# Substitutions in a minibinder against FliS

The target was the flagellar export chaperone FliS from Nitrospirota.

Target sequence: MQEQELSSPDVNELNRIKTILMLYEGASNFTKIARKKMEVGDSIGRSHYIGKTSAIIRELSNSLTMDGGDISRNLRNLYDFVHGCLHKAETQNDTKALDEAEKVIEILRSAWKELSSKN

Starting binder: SIEDLTPEEREELAEAVKTIKKEVERKKEIAKNNPNPLSAFLDEAPELWKEFSEEFENIKSEKVKELLKLILIMIIVEGILELIEEENQ

Here is the predicted structure of the unmutated complex.
């Protein structure tokens, strides 16, 4: 971490963006693991890693704010969609629903990774 | 924030935003030709990010670049939500 991260509103916002990126990276990894568990018929593993993914999405939904306005509302609506997909993947072994959840998480992870990189 | 931009930076931002909106809308219209428009758009969205990241290198102002990254996220999310709503209706 750079020594100049203290006492600036821009530094606090950058740290928040990095925290959000870490959550997206975790969600992306758990979704990929859940997919592998589904592929080999490991339903205990499926439920476990979907559960971890859902917990991260819940955390993102509860603490996410860029400005508290339209973007936050839109992201919460998108997270509600992801929760629905994860629920279908868990309860119905719905691999298409998991695929849609993973794709949304990957898009958001990639976007936030770019926001957290350089300068 | 947008309020800190010079008139030249605001013009640069406005023009780039128009280009982003046009391209996202084009991708959405192409996706609607697919039997599953949401899935088709989700497959294309990472390419949008890569494409605009390359175009953002031509932006002179670092403030405008950072704002454009945030705006691109907003526009892509809005596009996804619109396709979700159309499938539900």
């Amino acid at each position: 971490m750079q020594e100049q991260e203290l006492s600036s509103p821009d530094v606090n916002e950058l740290n928040r963006i990095k925290t959000i990126l870490m959550l997206y990276e975790g969600a992306s990894n758990f979704t990929k693991i859940a997919r592998k568990k589904m592929e080999v018929g490991d339903s205990i593993g499926r439920s476990h890693y979907i559960g971890k993914t859902s917990a991260i999405i819940r955390e993102l939904s509860n603490s996410l704010t860029m400005d508290g306005g339209d973007i936050s509302r839109n992201l919460r609506n998108l997270y509600d969609f992801v929760h629905g997909c994860l629920h279908k993947a868990e309860t119905q072994n719905d691999t298409k629903a998991l695929d849609e959840a993973e794709k949304v998480i990957e898009i958001l992870r990639s976007a936030w990774k770019e926001l957290s990189s350089k300068n | 924030s947008i309020e800190d931009l010079t008139p030249e930076e605001r013009e640069e931002l406005a023009e780039a935003v128009k280009t982003i909106k046009k391209e996202v809308e084009r991708k959405k219209e192409i996706a609607k030709n697919n039997p599953n428009p949401l899935s088709a758009f989700l497959d294309e969205a990472p390419e949008l990010w890569k494409e605009f990241s390359e175009e953002f290198e031509n932006i002179k102002s670092e403030k405008v670049k950072e704002l454009l990254k945030l705006i691109l996220i907003m526009i892509i999310v809005e596009g996804i939500l619109e396709l979700i709503e159309e499938e539900n209706q």

Every structure and outcome here was computed, and nothing was measured.

Candidate 1. E66Q changed a glutamate in the binder's third helix that grazed the target's Leu115. The predicted effect was positive, and the candidate became the running best. Gln66 made no lasting contact, so the contacts did not explain the gain, though removing a negative charge may have helped.

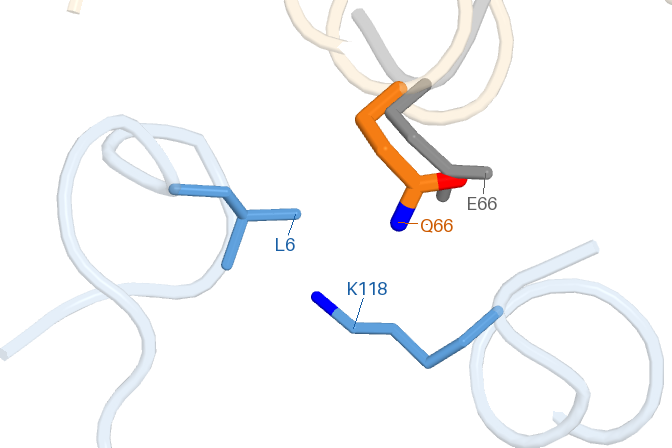
E66Q with the target's Leu6 and Lys118, showing the old side chain in gray, the new one in orange and target residues in blue. These views use one predicted model apiece and draw its polar contacts as dashes; a bond that most other predictions lack is treated as absent in the text.

Candidate 2. D4L, L38Y, S39T and E87D came together. Loop residue Asp4 had no regular partner, Leu38 lay against the target's Phe81, Ser39 hydrogen-bonded to its Lys103, and Glu87 sat near its like-charged Glu100. Predicted binding was much weaker, and the complex could not be modelled reliably. Bulkier side chains at 38 and 39 may have crowded the interface.

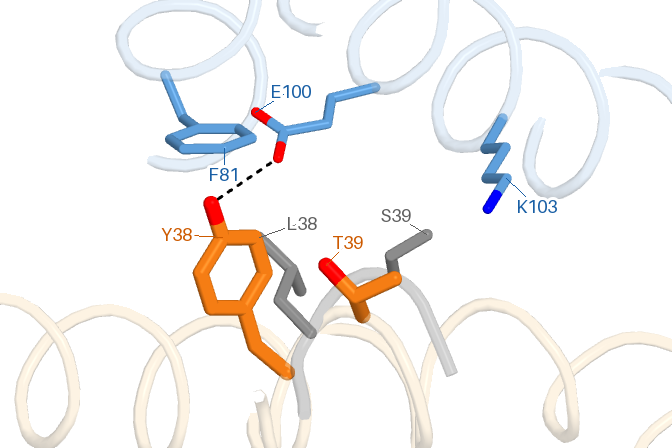
L38Y and S39T with the target's Phe81, Glu100 and Lys103.

Candidate 3. L42E and L70S replaced two leucines: Leu42 in the second helix, nestled against the target's Lys103, Val104 and Ile107, and Leu70 in the third, against its Leu115. The candidate was far inferior by the score, with no dependable binding arrangement. Polar groups probably suited these largely hydrophobic surfaces poorly, since burying them costs their interactions with water.

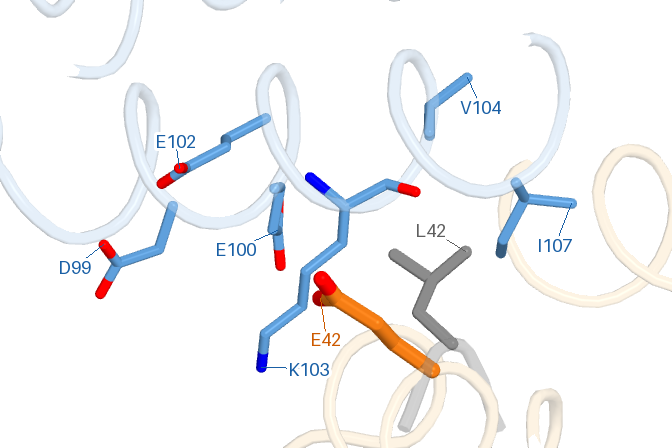
L42E, laid onto the earlier design's pose, with the target's Asp99, Glu100, Glu102, Lys103, Val104 and Ile107.

Candidate 4. S1D, A45P, E62D and V77A were combined. Ser1 was free of the target, Ala45 met its Ile107, Glu62 brushed its Lys118 and Asn119, and Val77 rested on its Asn74 and Leu78. The predicted effect was strongly negative, leaving the binder's placement uncertain. Proline may have distorted the second helix, or alanine may have left a gap at 77.

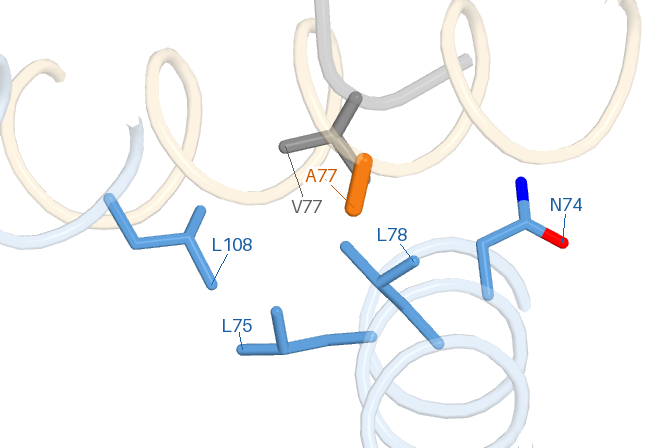
V77A with the target's Asn74, Leu75, Leu78 and Leu108.

Candidate 5. A45M and I80W enlarged Ala45, which touched the target's Ile107, and Ile80, which skimmed its Leu78 and Ile107. Predicted binding was far weaker, and no trustworthy complex emerged. There may have been too little room around the target's Ile107 for one or both larger side chains.

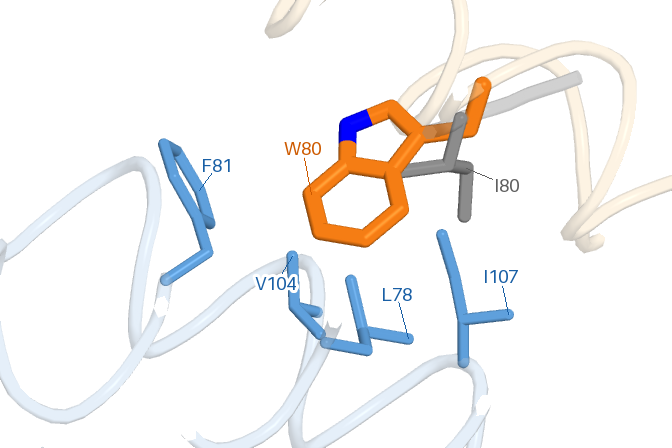
I80W, laid onto the earlier design's pose, with the target's Leu78, Phe81, Val104 and Ile107.

Candidate 6. N36Q and E57L altered loop residue Asn36, in light contact with the target's Lys96 and Glu100, and Glu57, which had no steady partner. The score was essentially unchanged, and the running best stood. Gln36 still brushed the target's Lys96 and Leu57 remained unengaged, suggesting that little depended on either change.

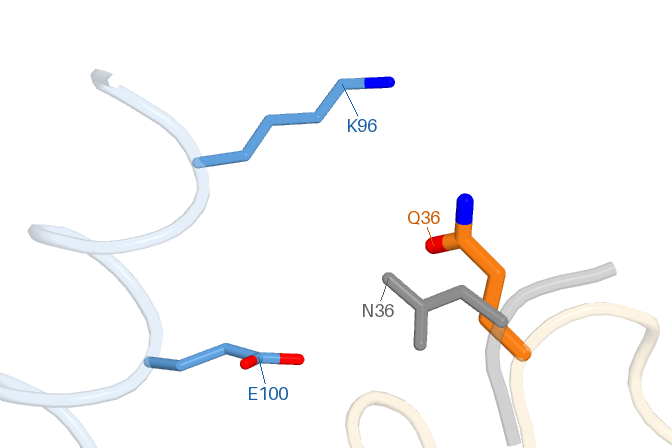
N36Q with the target's Lys96 and Glu100.

Candidate 7. I73F and E87I both fell in the third helix, where Ile73 lay against the target's Ala111 and Leu115, and Glu87 was close to its Glu100. Predicted binding was much stronger, making this the running best. Phe73 kept the old contacts and also reached the target's Ile71, Leu75 and Leu108. Ile87 had no regular partner, while the binder's Leu42 gained contact with the target's Glu100. The ring probably filled a hydrophobic hollow more fully, and losing the glutamate may have relieved repulsion, but the two effects were not separated.

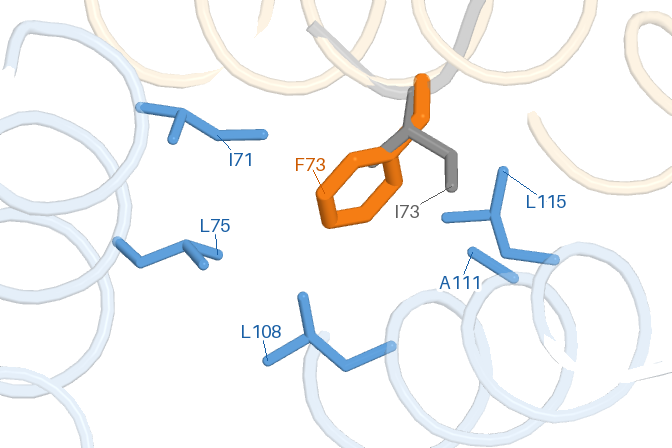
I73F with the target's Ile71, Leu75, Leu108, Ala111 and Leu115.

Candidate 8. D43N and I80A changed Asp43, which formed a salt bridge with the target's Lys103, and Ile80, at the fringe of its Leu78 and Ile107. The predicted effect was strongly negative, with no reliable placement of the binder. Neutral asparagine cannot form a salt bridge, and alanine may have left too little bulk at 80, where tryptophan may earlier have supplied too much.

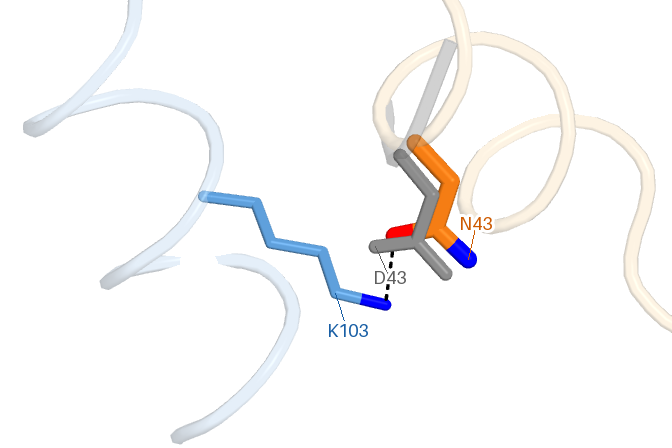
D43N with the target's Lys103.

Candidate 9. S39Q and D43N replaced the binder's hydrogen-bond and salt-bridge partners for the target's Lys103. By the score, the result was far inferior. Asn43 still leaned against that lysine and Gln39 grazed it and the target's Asp99, but both polar interactions were gone. Mere proximity to the lysine was apparently not enough.

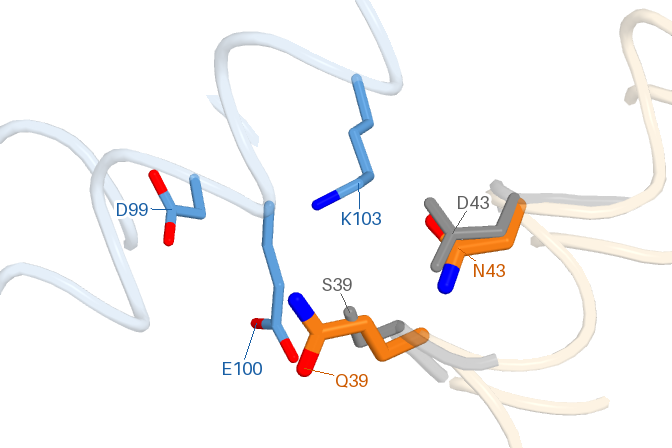
S39Q and D43N with the target's Asp99, Glu100 and Lys103.

Candidate 10. I84E changed a third-helix isoleucine that rested on the target's Phe81. Predicted binding became much weaker. Glu84 still contacted the ring, so the likely problem was chemical: a carboxylate is a poor substitute for hydrocarbon against an aromatic surface.

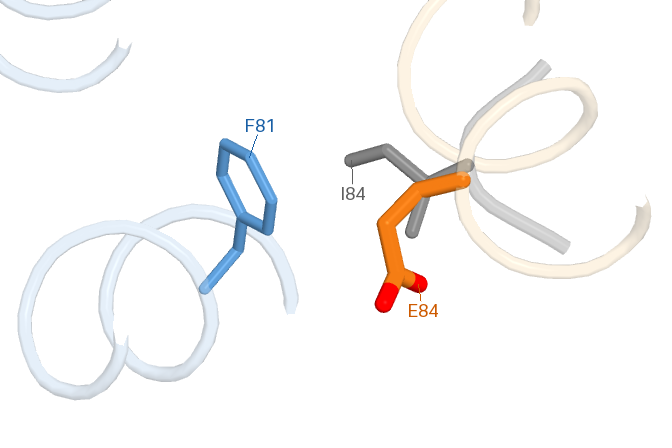
I84E with the target's Phe81.

Candidate 11. N36H, D43P, I76L and I84M were made together. Asn36 brushed the target's Lys96, Asp43 paired with its Lys103, Ile76 grazed its Ile107, and Ile84 met its Phe81. The candidate scored as far inferior, and its binding arrangement was uncertain. Proline removed the charge at 43 and could have disrupted the helix, so the milder substitutions could not be judged.

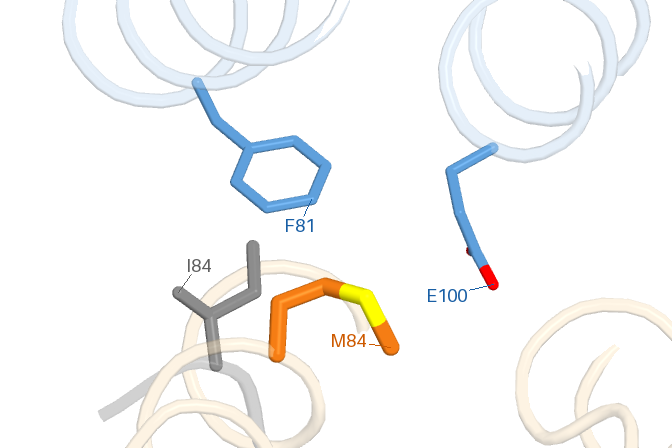
I84M with the target's Phe81 and Glu100.

Candidate 12. Q66H and M74G altered Gln66, then lightly touching the target's Leu115 and Lys118, and Met74, which lay against its Ile71. The predicted effect was neutral, so neither was kept. His66 brushed the target's Leu115, and Gly74 was only marginally in contact with its Ile71. Losing a whole side chain so cheaply suggested that Met74 contributed little.

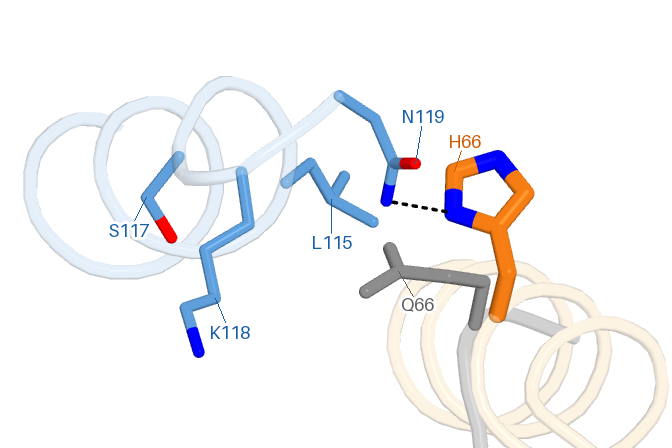
Q66H with the target's Leu115, Ser117, Lys118 and Asn119.

Candidate 13. L38Y, W49K, L70Y and I84W replaced four hydrophobic residues. Leu38 contacted the target's Phe81 and Glu100, Trp49 covered its Ala111 and Glu114, Leu70 skimmed its Ile71 and Leu115, and Ile84 met its Phe81. Predicted binding was far weaker, with no credible model of the complex. The new rings at 38 and 84 may have competed for space around the target's Phe81, though no single cause was isolated.

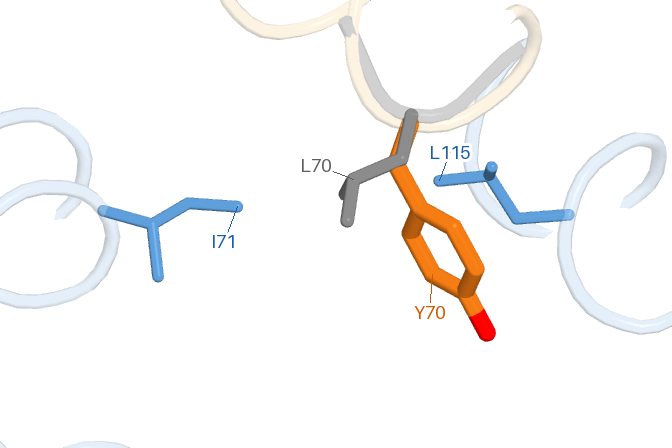
L70Y, laid onto the earlier design's pose, with the target's Ile71 and Leu115.

Candidate 14. L38I and I76V reshaped Leu38, against the target's Phe81 and Glu100, and shortened Ile76, at the edge of its Ile107. The predicted effect was strongly negative. Val76 kept its light contact, while Ile38 retained the target's Glu100 but lost its Phe81. Isoleucine branches closer to the backbone than leucine, so shape probably mattered here as well as hydrophobicity.

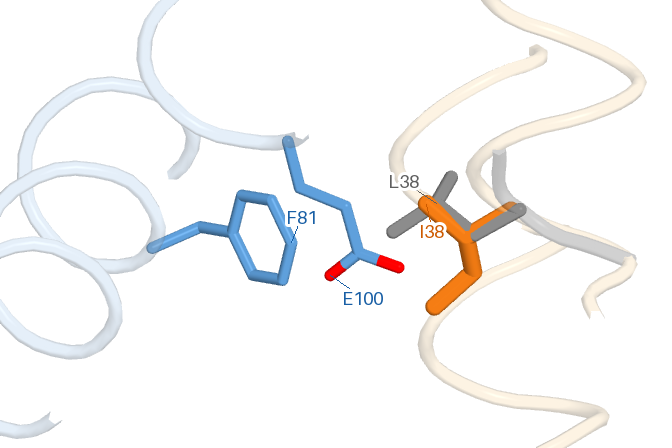
L38I with the target's Phe81 and Glu100.

Candidate 15. N34S and S39T changed Asn34, a loop residue clear of the target, and Ser39, hydrogen-bonded to the target's Lys103. Predicted binding was weaker. Ser34 stayed clear, and Thr39 only grazed the target's Glu100 and Lys103, without the hydrogen bond. Threonine's extra methyl group may have turned its hydroxyl out of position.

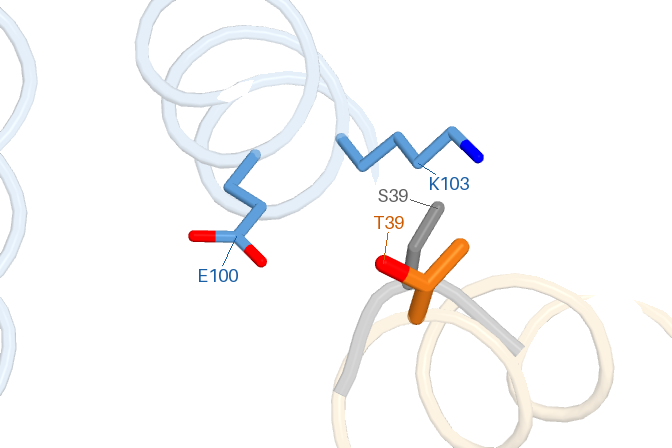
S39T with the target's Glu100 and Lys103.

Candidate 16. D4G, W49Q, K65R and K69R were combined. Asp4 and Lys65 had no regular partners, Trp49 covered the target's Ala111 and Glu114, and Lys69 formed a salt bridge with that glutamate. The candidate was superior by the score and became the running best. Arg69 kept the salt bridge, Gln49 hydrogen-bonded to the backbone of the target's Ile107, and Gly4 and Arg65 stayed unengaged. The binder's Ser53 and Gln66 also gained hydrogen bonds, to the target's Glu114 and Leu115 backbone respectively. This polar network plausibly outweighed the lost tryptophan contacts, though no substitution could be credited alone.

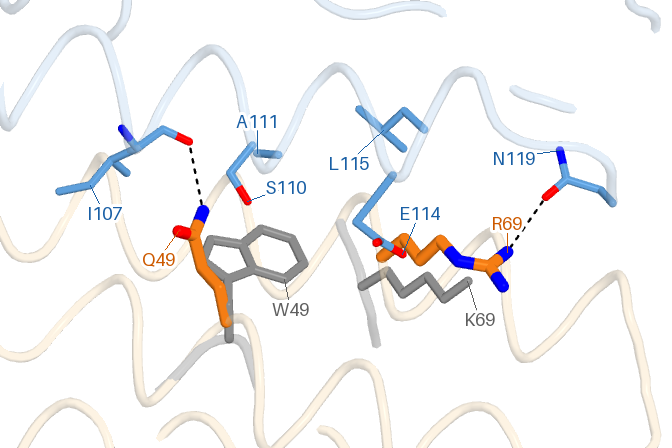
K69R and W49Q with the target's Ile107, Ser110, Ala111, Glu114, Leu115 and Asn119.

Candidate 17. L13Y and P46L changed Leu13, a first-helix residue without target contacts, and Pro46, which met the target's Ile107 from the second helix. The predicted effect was positive, and both were kept. Tyr13 stayed out of the interface, while Leu46 contacted the target's Glu106 as well as Ile107. The binder's Ala45 lost contact with that isoleucine, and its Leu38 settled against the target's Glu100. Leucine may have offered greater reach and a more regular helix, although Tyr13 could have helped indirectly.

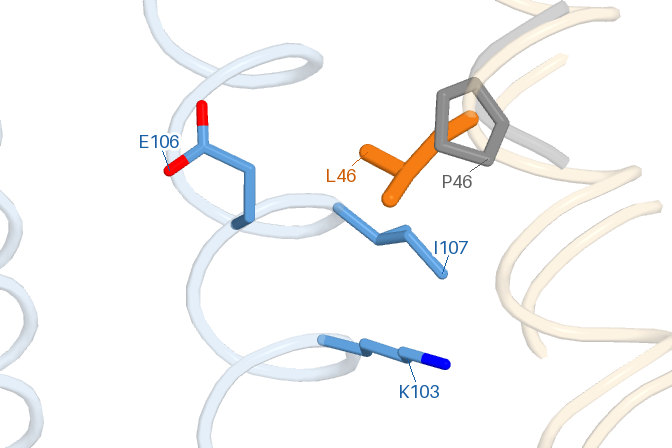
P46L with the target's Lys103, Glu106 and Ile107.

Candidate 17 was the best overall, carrying E66Q, I73F, E87I, D4G, W49Q, K65R, K69R, L13Y and P46L. Its interface was modelled with confidence, and its predicted binding was much stronger than the starting binder's.

Final binder: SIEGLTPEEREEYAEAVKTIKKEVERKKEIAKNNPNPLSAFLDEALELQKEFSEEFENIKSEKVRQLLRLILFMIIVEGILELIEEINQ

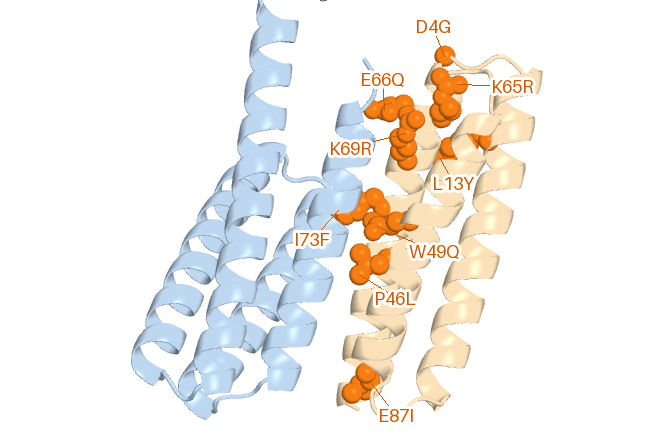
The final complex, with the target in pale blue, the binder in pale orange and side chains that differ from the start as orange spheres.

The predictions favored a binder whose second and third helices presented well-fitted hydrophobic side chains. Phe73 lay against the target's Leu75, Leu108 and Ala111; Leu42 and Leu46 against its Ile107; Val77 and Leu81 against its Leu78; Leu70 against its Leu115; and Leu38 and Ile84 against its Phe81. Around these, they favored precise polar partners: Ser39 and Asp43 for the target's Lys103, a positive residue at 69 and Ser53 for its Glu114, and glutamines at 49 and 66 for its backbone.

They disfavored glutamate at 84 and, less certainly because substitutions came in groups, polar replacements for the leucines at 42 and 70, reshaping 38 or 39, removing the charge at 43, large size changes at 80, new prolines in the second helix, and an acidic residue near the target's Glu100.